Side-chain substitutions in a minibinder against an S-layer homology protein

The target is an S-layer homology domain-containing protein from Butyricicoccus sp. AM05-1.

Target sequence: MTPYPRQWAKRKGHLRFPFLFELLPFPNITREQLAAMLYRYAGEPDGVADLSAYTDAGSVSAYAEKAVQWCVKNGILTGKTSSTLAPKATATRAECAAMLQRFAAL

Starting binder: GLSEKTQMALPEAAVKYNIKVLRAQRAHEKNDPESPKNRRKLSRRLASLLADYMRSVMDILEAEAQ

Co-folded model of the target and the binder:
Amino acid sequence: MTPYPRQWAKRKGHLRFPFLFELLPFPNITREQLAAMLYRYAGEPDGVADLSAYTDAGSVSAYAEKAVQWCVKNGILTGKTSSTLAPKATATRAECAAMLQRFAAL
Amino acid sequence: GLSEKTQMALPEAAVKYNIKVLRAQRAHEKNDPESPKNRRKLSRRLASLLADYMRSVMDILEAEAQ
Repeated sequence: MTPYPRQWAKRKGHLRFPFLFELLPFPNITREQLAAMLYRYAGEPDGVADLSAYTDAGSVSAYAEKAVQWCVKNGILTGKTSSTLAPKATATRAECAAMLQRFAAL
Repeated sequence: GLSEKTQMALPEAAVKYNIKVLRAQRAHEKNDPESPKNRRKLSRRLASLLADYMRSVMDILEAEAQ
């Protein structure tokens, strides 16, 4: 009975209805914390990546080492720059959306 | 404020919900996405996912209050 979300929104305005299908805001979580959550959701699969190109790879927390490598190997997590991973940086909303979309595409 | 356990449980529930929504949308796009029947099926699935998420949030917050 409920119409599709786009049927409720003005087409020109791109308003989405029902709002219940929007991504919810996260509390501030770091890039390595998000990687760890995705890794656990995936069942902690095997996967390593060479992080030596990133000068800050040593700052990855021990609990997140496998998760970060797996996410980098699968293209889910990418560098903030060509030489930094920024594992302790808070993931922005855009970064969270990108990582989730890449994860869901696997 | 919320305990540390609850502070991490809420974003993890949100991550799980968002993954399920994204996967449902991708599956829909691969299977005759303009079909009115398939659009209704997606709408029902998305409503179910939101209800599950809301229940998870309520369970987390109830556990915090105990």

All structures and binding effects described here are computed predictions, not laboratory measurements.

The first design puts alanine in place of the binder's Pro11, in helix 1, and aspartate in place of its loop residue Glu34. Predicted affinity increases. Ala11 keeps proline's contacts with target Pro27 and Met37, and as the binder shifts, its Met8 takes over the contact with target Ile29. Neither residue at position 34 binds the target steadily. Alanine may suit the helix better, although the two effects cannot be separated. This becomes the working design.

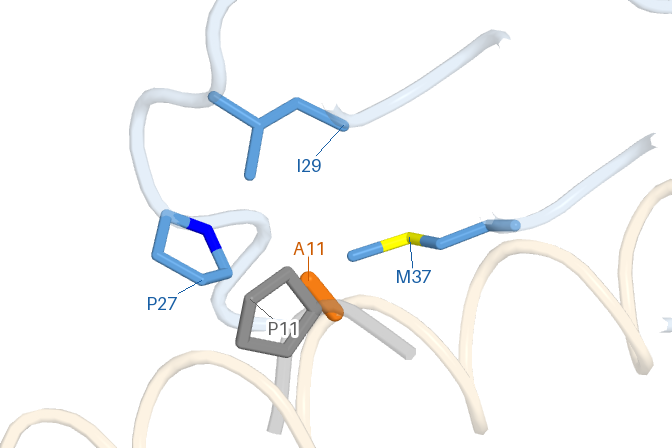
Alanine in place of Pro11 near Pro27, Ile29 and Met37, with the old side chain gray, the new one orange and target residues blue. Dashes in these pictures mark polar contacts in a single prediction; the discussion ignores those that don't recur across predictions.

With glutamate in place of Asn18 and isoleucine in place of Leu50, in helix 2, the design is a poorer predicted binder. Glu18 keeps target Leu20 and Leu100, adding Phe19 and a hydrogen bond to the Leu20 backbone. Ile50 trades target Phe19 for Phe17, and binder Met8 loses target Gln33. Placing a charge among nonpolar groups may cost more than the hydrogen bond repays.

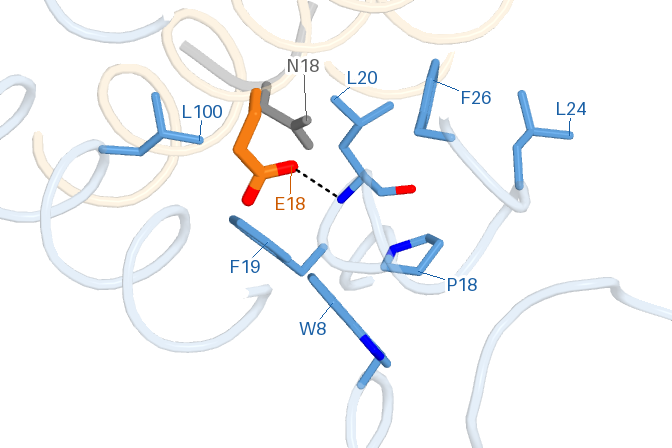
Glutamate in place of Asn18, near target Phe19, Leu20 and Leu100.

Glutamate in place of Leu46 and valine in place of Leu50 leave predicted affinity about the same. Glu46 only grazes target Leu15, the shorter Val50 no longer reaches target Phe19, and binder Val15 loses target Leu34. These contacts seem dispensable here, but the working design stays as it is.

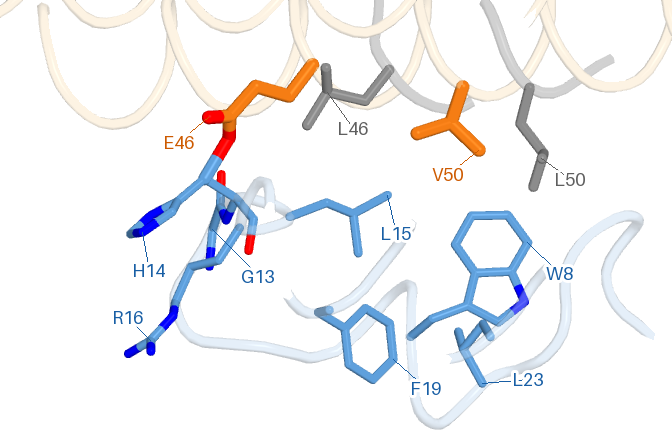
Glutamate in place of Leu46 and valine in place of Leu50, near target Leu15 and Phe19.

Leucine in place of Ala11, with glutamate in place of Met54, comes out behind in the prediction. Leu11 exchanges target Pro27 for Ile29, and Glu54 forms a salt bridge with target Arg6. However, binder Met8 loses target Ile29 and Gln33, and binder Tyr53 loses target Leu24. The bulkier leucine may displace its neighbor Met8, though either substitution could be responsible.

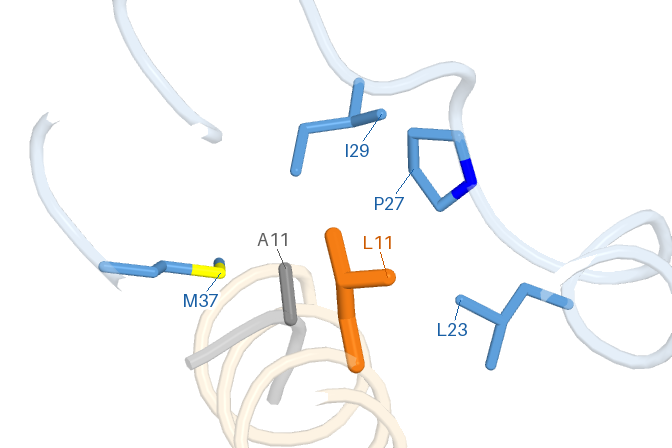
Leucine in place of Ala11, near target Pro27, Ile29 and Met37.

Predicted affinity decreases with glutamate in place of Ala51, in helix 2. The binder shifts, but neither side chain has a steady target partner, so the contacts do not explain the result.

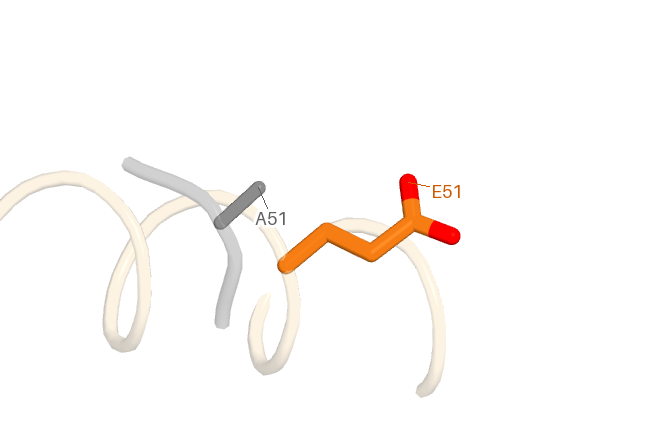
Glutamate in place of Ala51, with no target residue close enough to draw.

A design with glutamine in place of Met8 and aspartate in place of Asn18 is expected to be a far weaker binder. No reliable binding arrangement emerges. Met8 had rested against target Ile29 and Gln33, and Asn18 against target Leu20 and Leu100. Greater polarity at these largely nonpolar sites is a plausible cause.

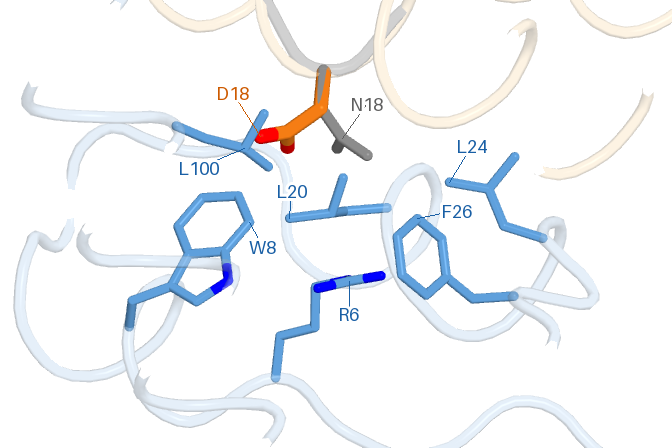
Aspartate in place of Asn18, overlaid on the earlier pose near target Leu20 and Leu100.

Isoleucine in place of Arg26, in helix 1, and tyrosine in place of Leu50 make a better predicted binder. Position 26 moves from target Ala105 to Ala104, while Tyr50 leaves target Phe19 for Phe17 and Leu23. Binder Met8 exchanges target Gln33 for Pro27, and binder Ala11 loses target Met37. An uncharged side chain beside alanine and a ring against hydrophobic residues both make chemical sense, and the working design takes on both.

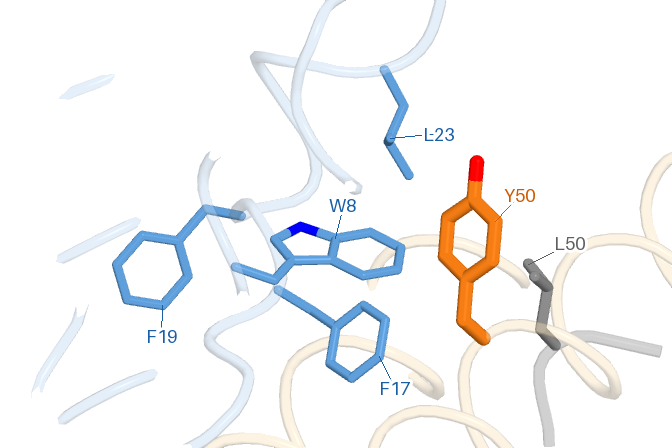
Tyrosine in place of Leu50, near target Phe17, Phe19 and Leu23.

Asparagine in place of Met8, together with leucine in place of Ala14, falls far behind in the prediction. Methionine lay against target Pro27 and Ile29, whereas the short, polar Asn8 merely brushes Met37. Position 14 moves from target Phe26 to Leu20 and Leu23. As with glutamine, losing methionine's nonpolar reach may matter, but the added bulk at 14 could too.

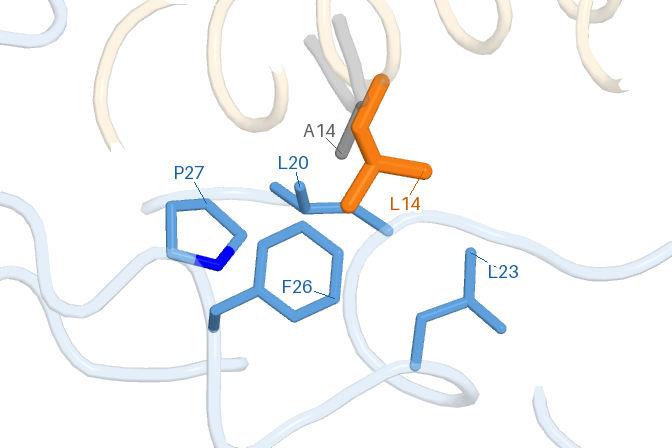
Leucine in place of Ala14, near target Leu20, Leu23 and Phe26.

With only aspartate in place of Glu12, the design is inferior by the score. Glutamate lies against target Met37 and forms a salt bridge with target Arg40. Aspartate, one methylene shorter, loses the bridge and hardly reaches Met37. Binder Met8 also loses target Pro27, while binder Ile26 gains target Ala105. The charge is unchanged, so length appears to matter.

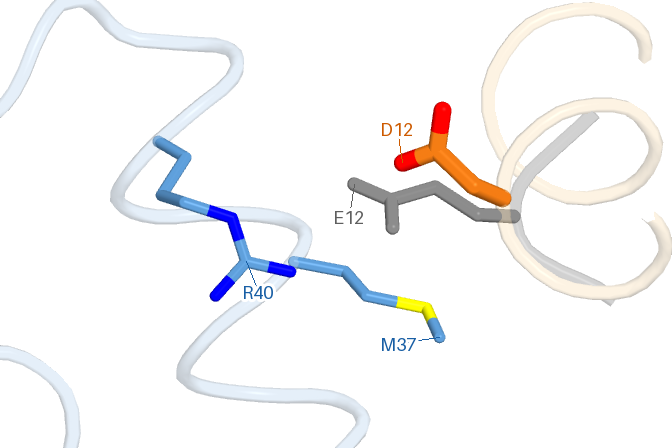
Aspartate in place of Glu12, near target Met37 and Arg40.

Histidine in place of Asn18 and threonine in place of Gln25 come out about level in the prediction. His18 gives up asparagine's packing and backbone hydrogen bond with target Leu20 and settles against Leu24 and Leu100. Position 25, which had skimmed target Arg16, now meets Leu15. A mostly neutral ring seems tolerable at 18, but neither substitution is kept.

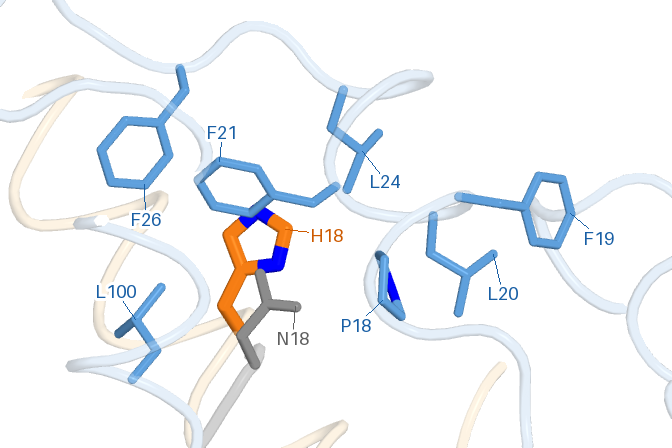
Histidine in place of Asn18, near target Leu20, Leu24 and Leu100.

Predicted affinity decreases sharply with alanine in place of Leu10 and proline in place of Lys16. Position 10 has no steady target contact either way, and Pro16 still meets target Tyr41. Binder Val15 slides from target Leu34 to Met37 and Tyr41, while binder Ile19 loses target Leu38 and Met8 loses Pro27. Proline cannot donate a backbone hydrogen bond and probably distorts the middle of helix 1.

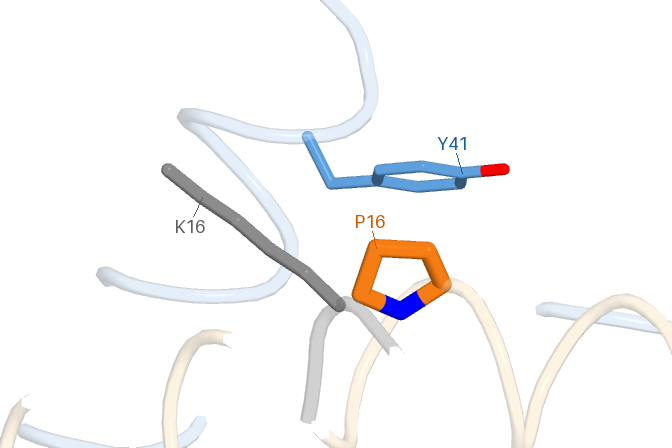
Proline in place of Lys16, beside target Tyr41.

Leucine in place of Ile19 and tryptophan in place of Tyr50 give a poorer predicted binder. Leu19 retains isoleucine's target partners, Leu38, Tyr41, Leu100 and Phe103. Trp50 loses target Phe17 and Leu23, and binder Met8 loses target Pro27. The larger ring may fit badly, or leucine's different branching may suit the pocket less well.

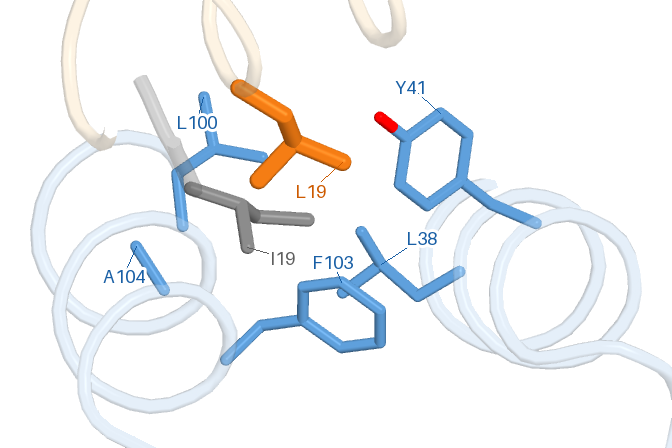
Leucine in place of Ile19, among target Leu38, Tyr41, Leu100 and Phe103.

The design with proline in place of Leu10 and valine in place of Ile19 is expected to be a weaker binder. Val19 keeps target Tyr41 and Phe103 but loses Leu38 and Leu100, suggesting an underfilled pocket. Pro10 makes no steady contact, though it may disturb the helix. Binder Met8 loses target Pro27, and new contacts from binder Val15, Tyr17 and Asn18 apparently do not compensate.

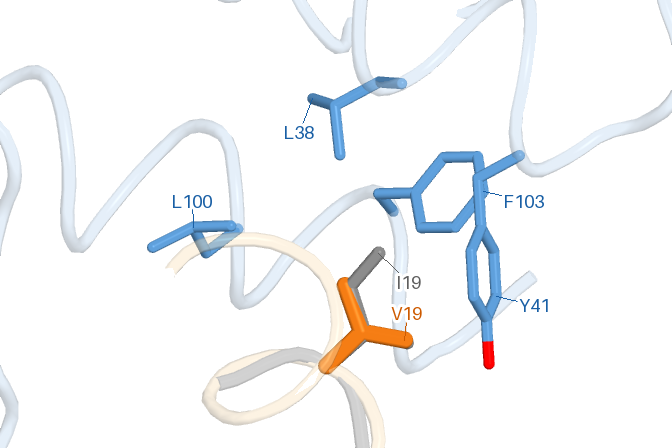
Valine in place of Ile19, with the old binder overlaid on the new pose, among target Leu38, Tyr41, Leu100 and Phe103.

Tryptophan in place of Tyr17 makes little difference to predicted affinity. Tyrosine rests on target Leu23, whereas tryptophan only brushes Leu20, so that packing seems to contribute little. The working design keeps tyrosine.

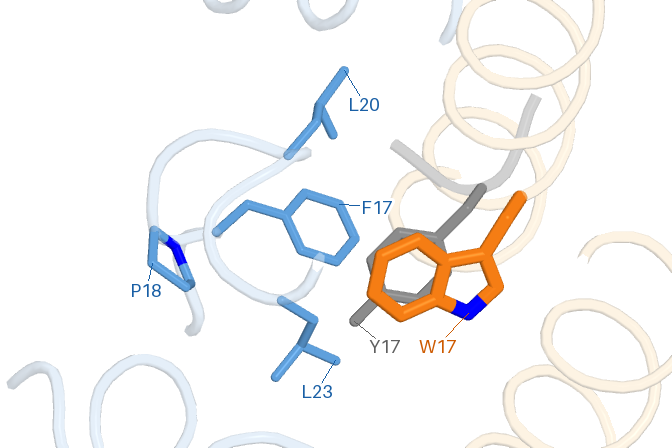
Tryptophan in place of Tyr17, near target Leu20 and Leu23.

Glutamine in place of Arg39, in helix 2, is comparable by the score. A glancing contact with target His14 disappears, and binder Ala11 gains target Phe26. The charge appears unimportant here, and arginine stays.

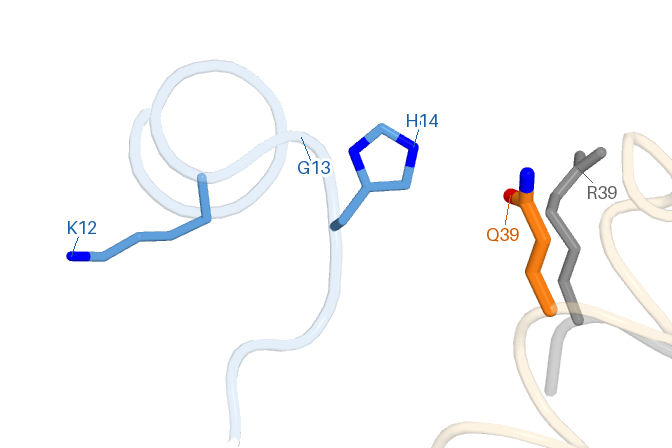
Glutamine in place of Arg39, near target His14.

Alanine in place of Ser43, also in helix 2, comes out ahead in the prediction. Neither residue contacts the target steadily, yet the binder resettles. Its Val15 gains target Pro27 and Met37 and its Tyr17 gains Pro25, while its Met8 loses Pro27 and Ile19 loses Leu100. Alanine favors helices more than serine does, so the benefit may come through the binder's own fold. The substitution joins the working design.

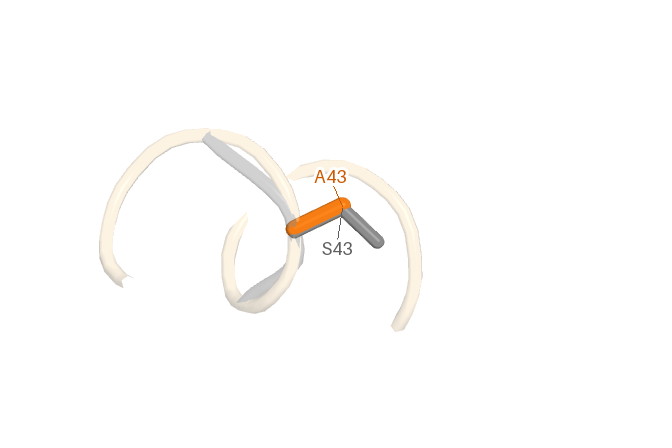
Alanine in place of Ser43, with the old binder overlaid on the new pose and no target residue close enough to draw.

With phenylalanine in place of Ile26, predicted affinity decreases. Both side chains lie against target Ala104 and Ala105, and binder Leu22 gains target Phe21. The contacts offer no clear explanation, although the ring may be too bulky for this site.

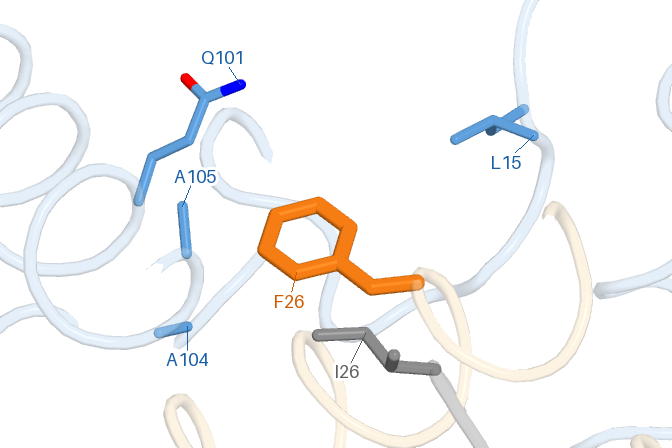
Phenylalanine in place of Ile26, near target Ala104 and Ala105.

Phenylalanine in place of Met8 and valine in place of Glu12 yield a much poorer predicted binder. The prediction finds no dependable placement on the target. Valine cannot replace glutamate's salt bridge to target Arg40, and a rigid ring may not follow methionine's path along target Ile29 and Gln33. Their separate effects are unknown.

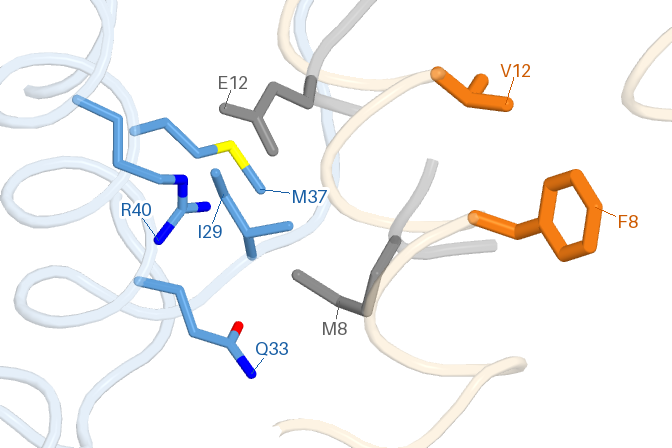
Phenylalanine in place of Met8 and valine in place of Glu12, overlaid on the earlier pose near target Ile29, Gln33, Met37 and Arg40.

The best design overall carries Ala11, Ile26, Asp34, Ala43 and Tyr50. It is a far better predicted binder than the starting sequence, and its interface is modelled with confidence.

Final binder: GLSEKTQMALAEAAVKYNIKVLRAQIAHEKNDPDSPKNRRKLARRLASLYADYMRSVMDILEAEAQ

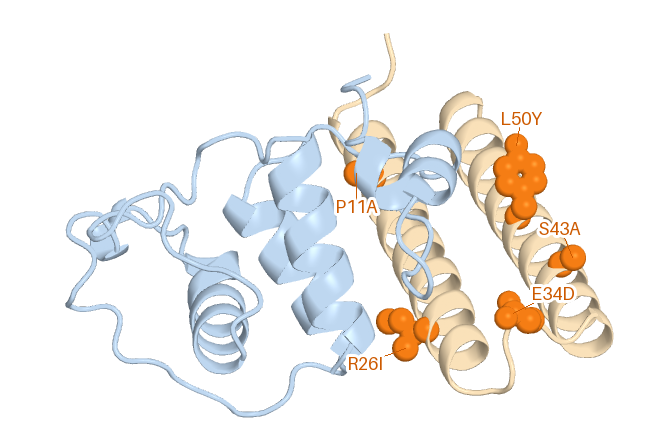
The final complex, with the target pale blue, the binder pale orange and side chains that differ from the start as orange spheres.

For this target, the predictions favor an unbroken helix 1 laid along a mostly hydrophobic surface. Binder Met8 supplies a flexible nonpolar chain beside target Ile29 and Gln33, while small Ala11 and Val15 cover target Pro27 and Met37. Binder Glu12 has both the charge and the length to pair with target Arg40. Binder Ile19 fits among target Leu38, Tyr41 and Phe103, and Leu22 and the medium-sized Ile26 extend the packing to target Leu100, Ala104 and Ala105. Position 18, beside target Leu24 and Leu100, appears to prefer a neutral side chain. In helix 2, alanine is favored at 43 and over glutamate at 51, and Tyr53 rests on target Pro25. Tyr50 arrived in a favorable pair but has no steady target contact in the final model.

The clearest substitutions to avoid, each tested alone, are aspartate at 12, phenylalanine at 26 and glutamate at 51. Evidence from paired substitutions also argues against replacing Met8 or Ile19, putting an acid at 18, or introducing proline into helix 1.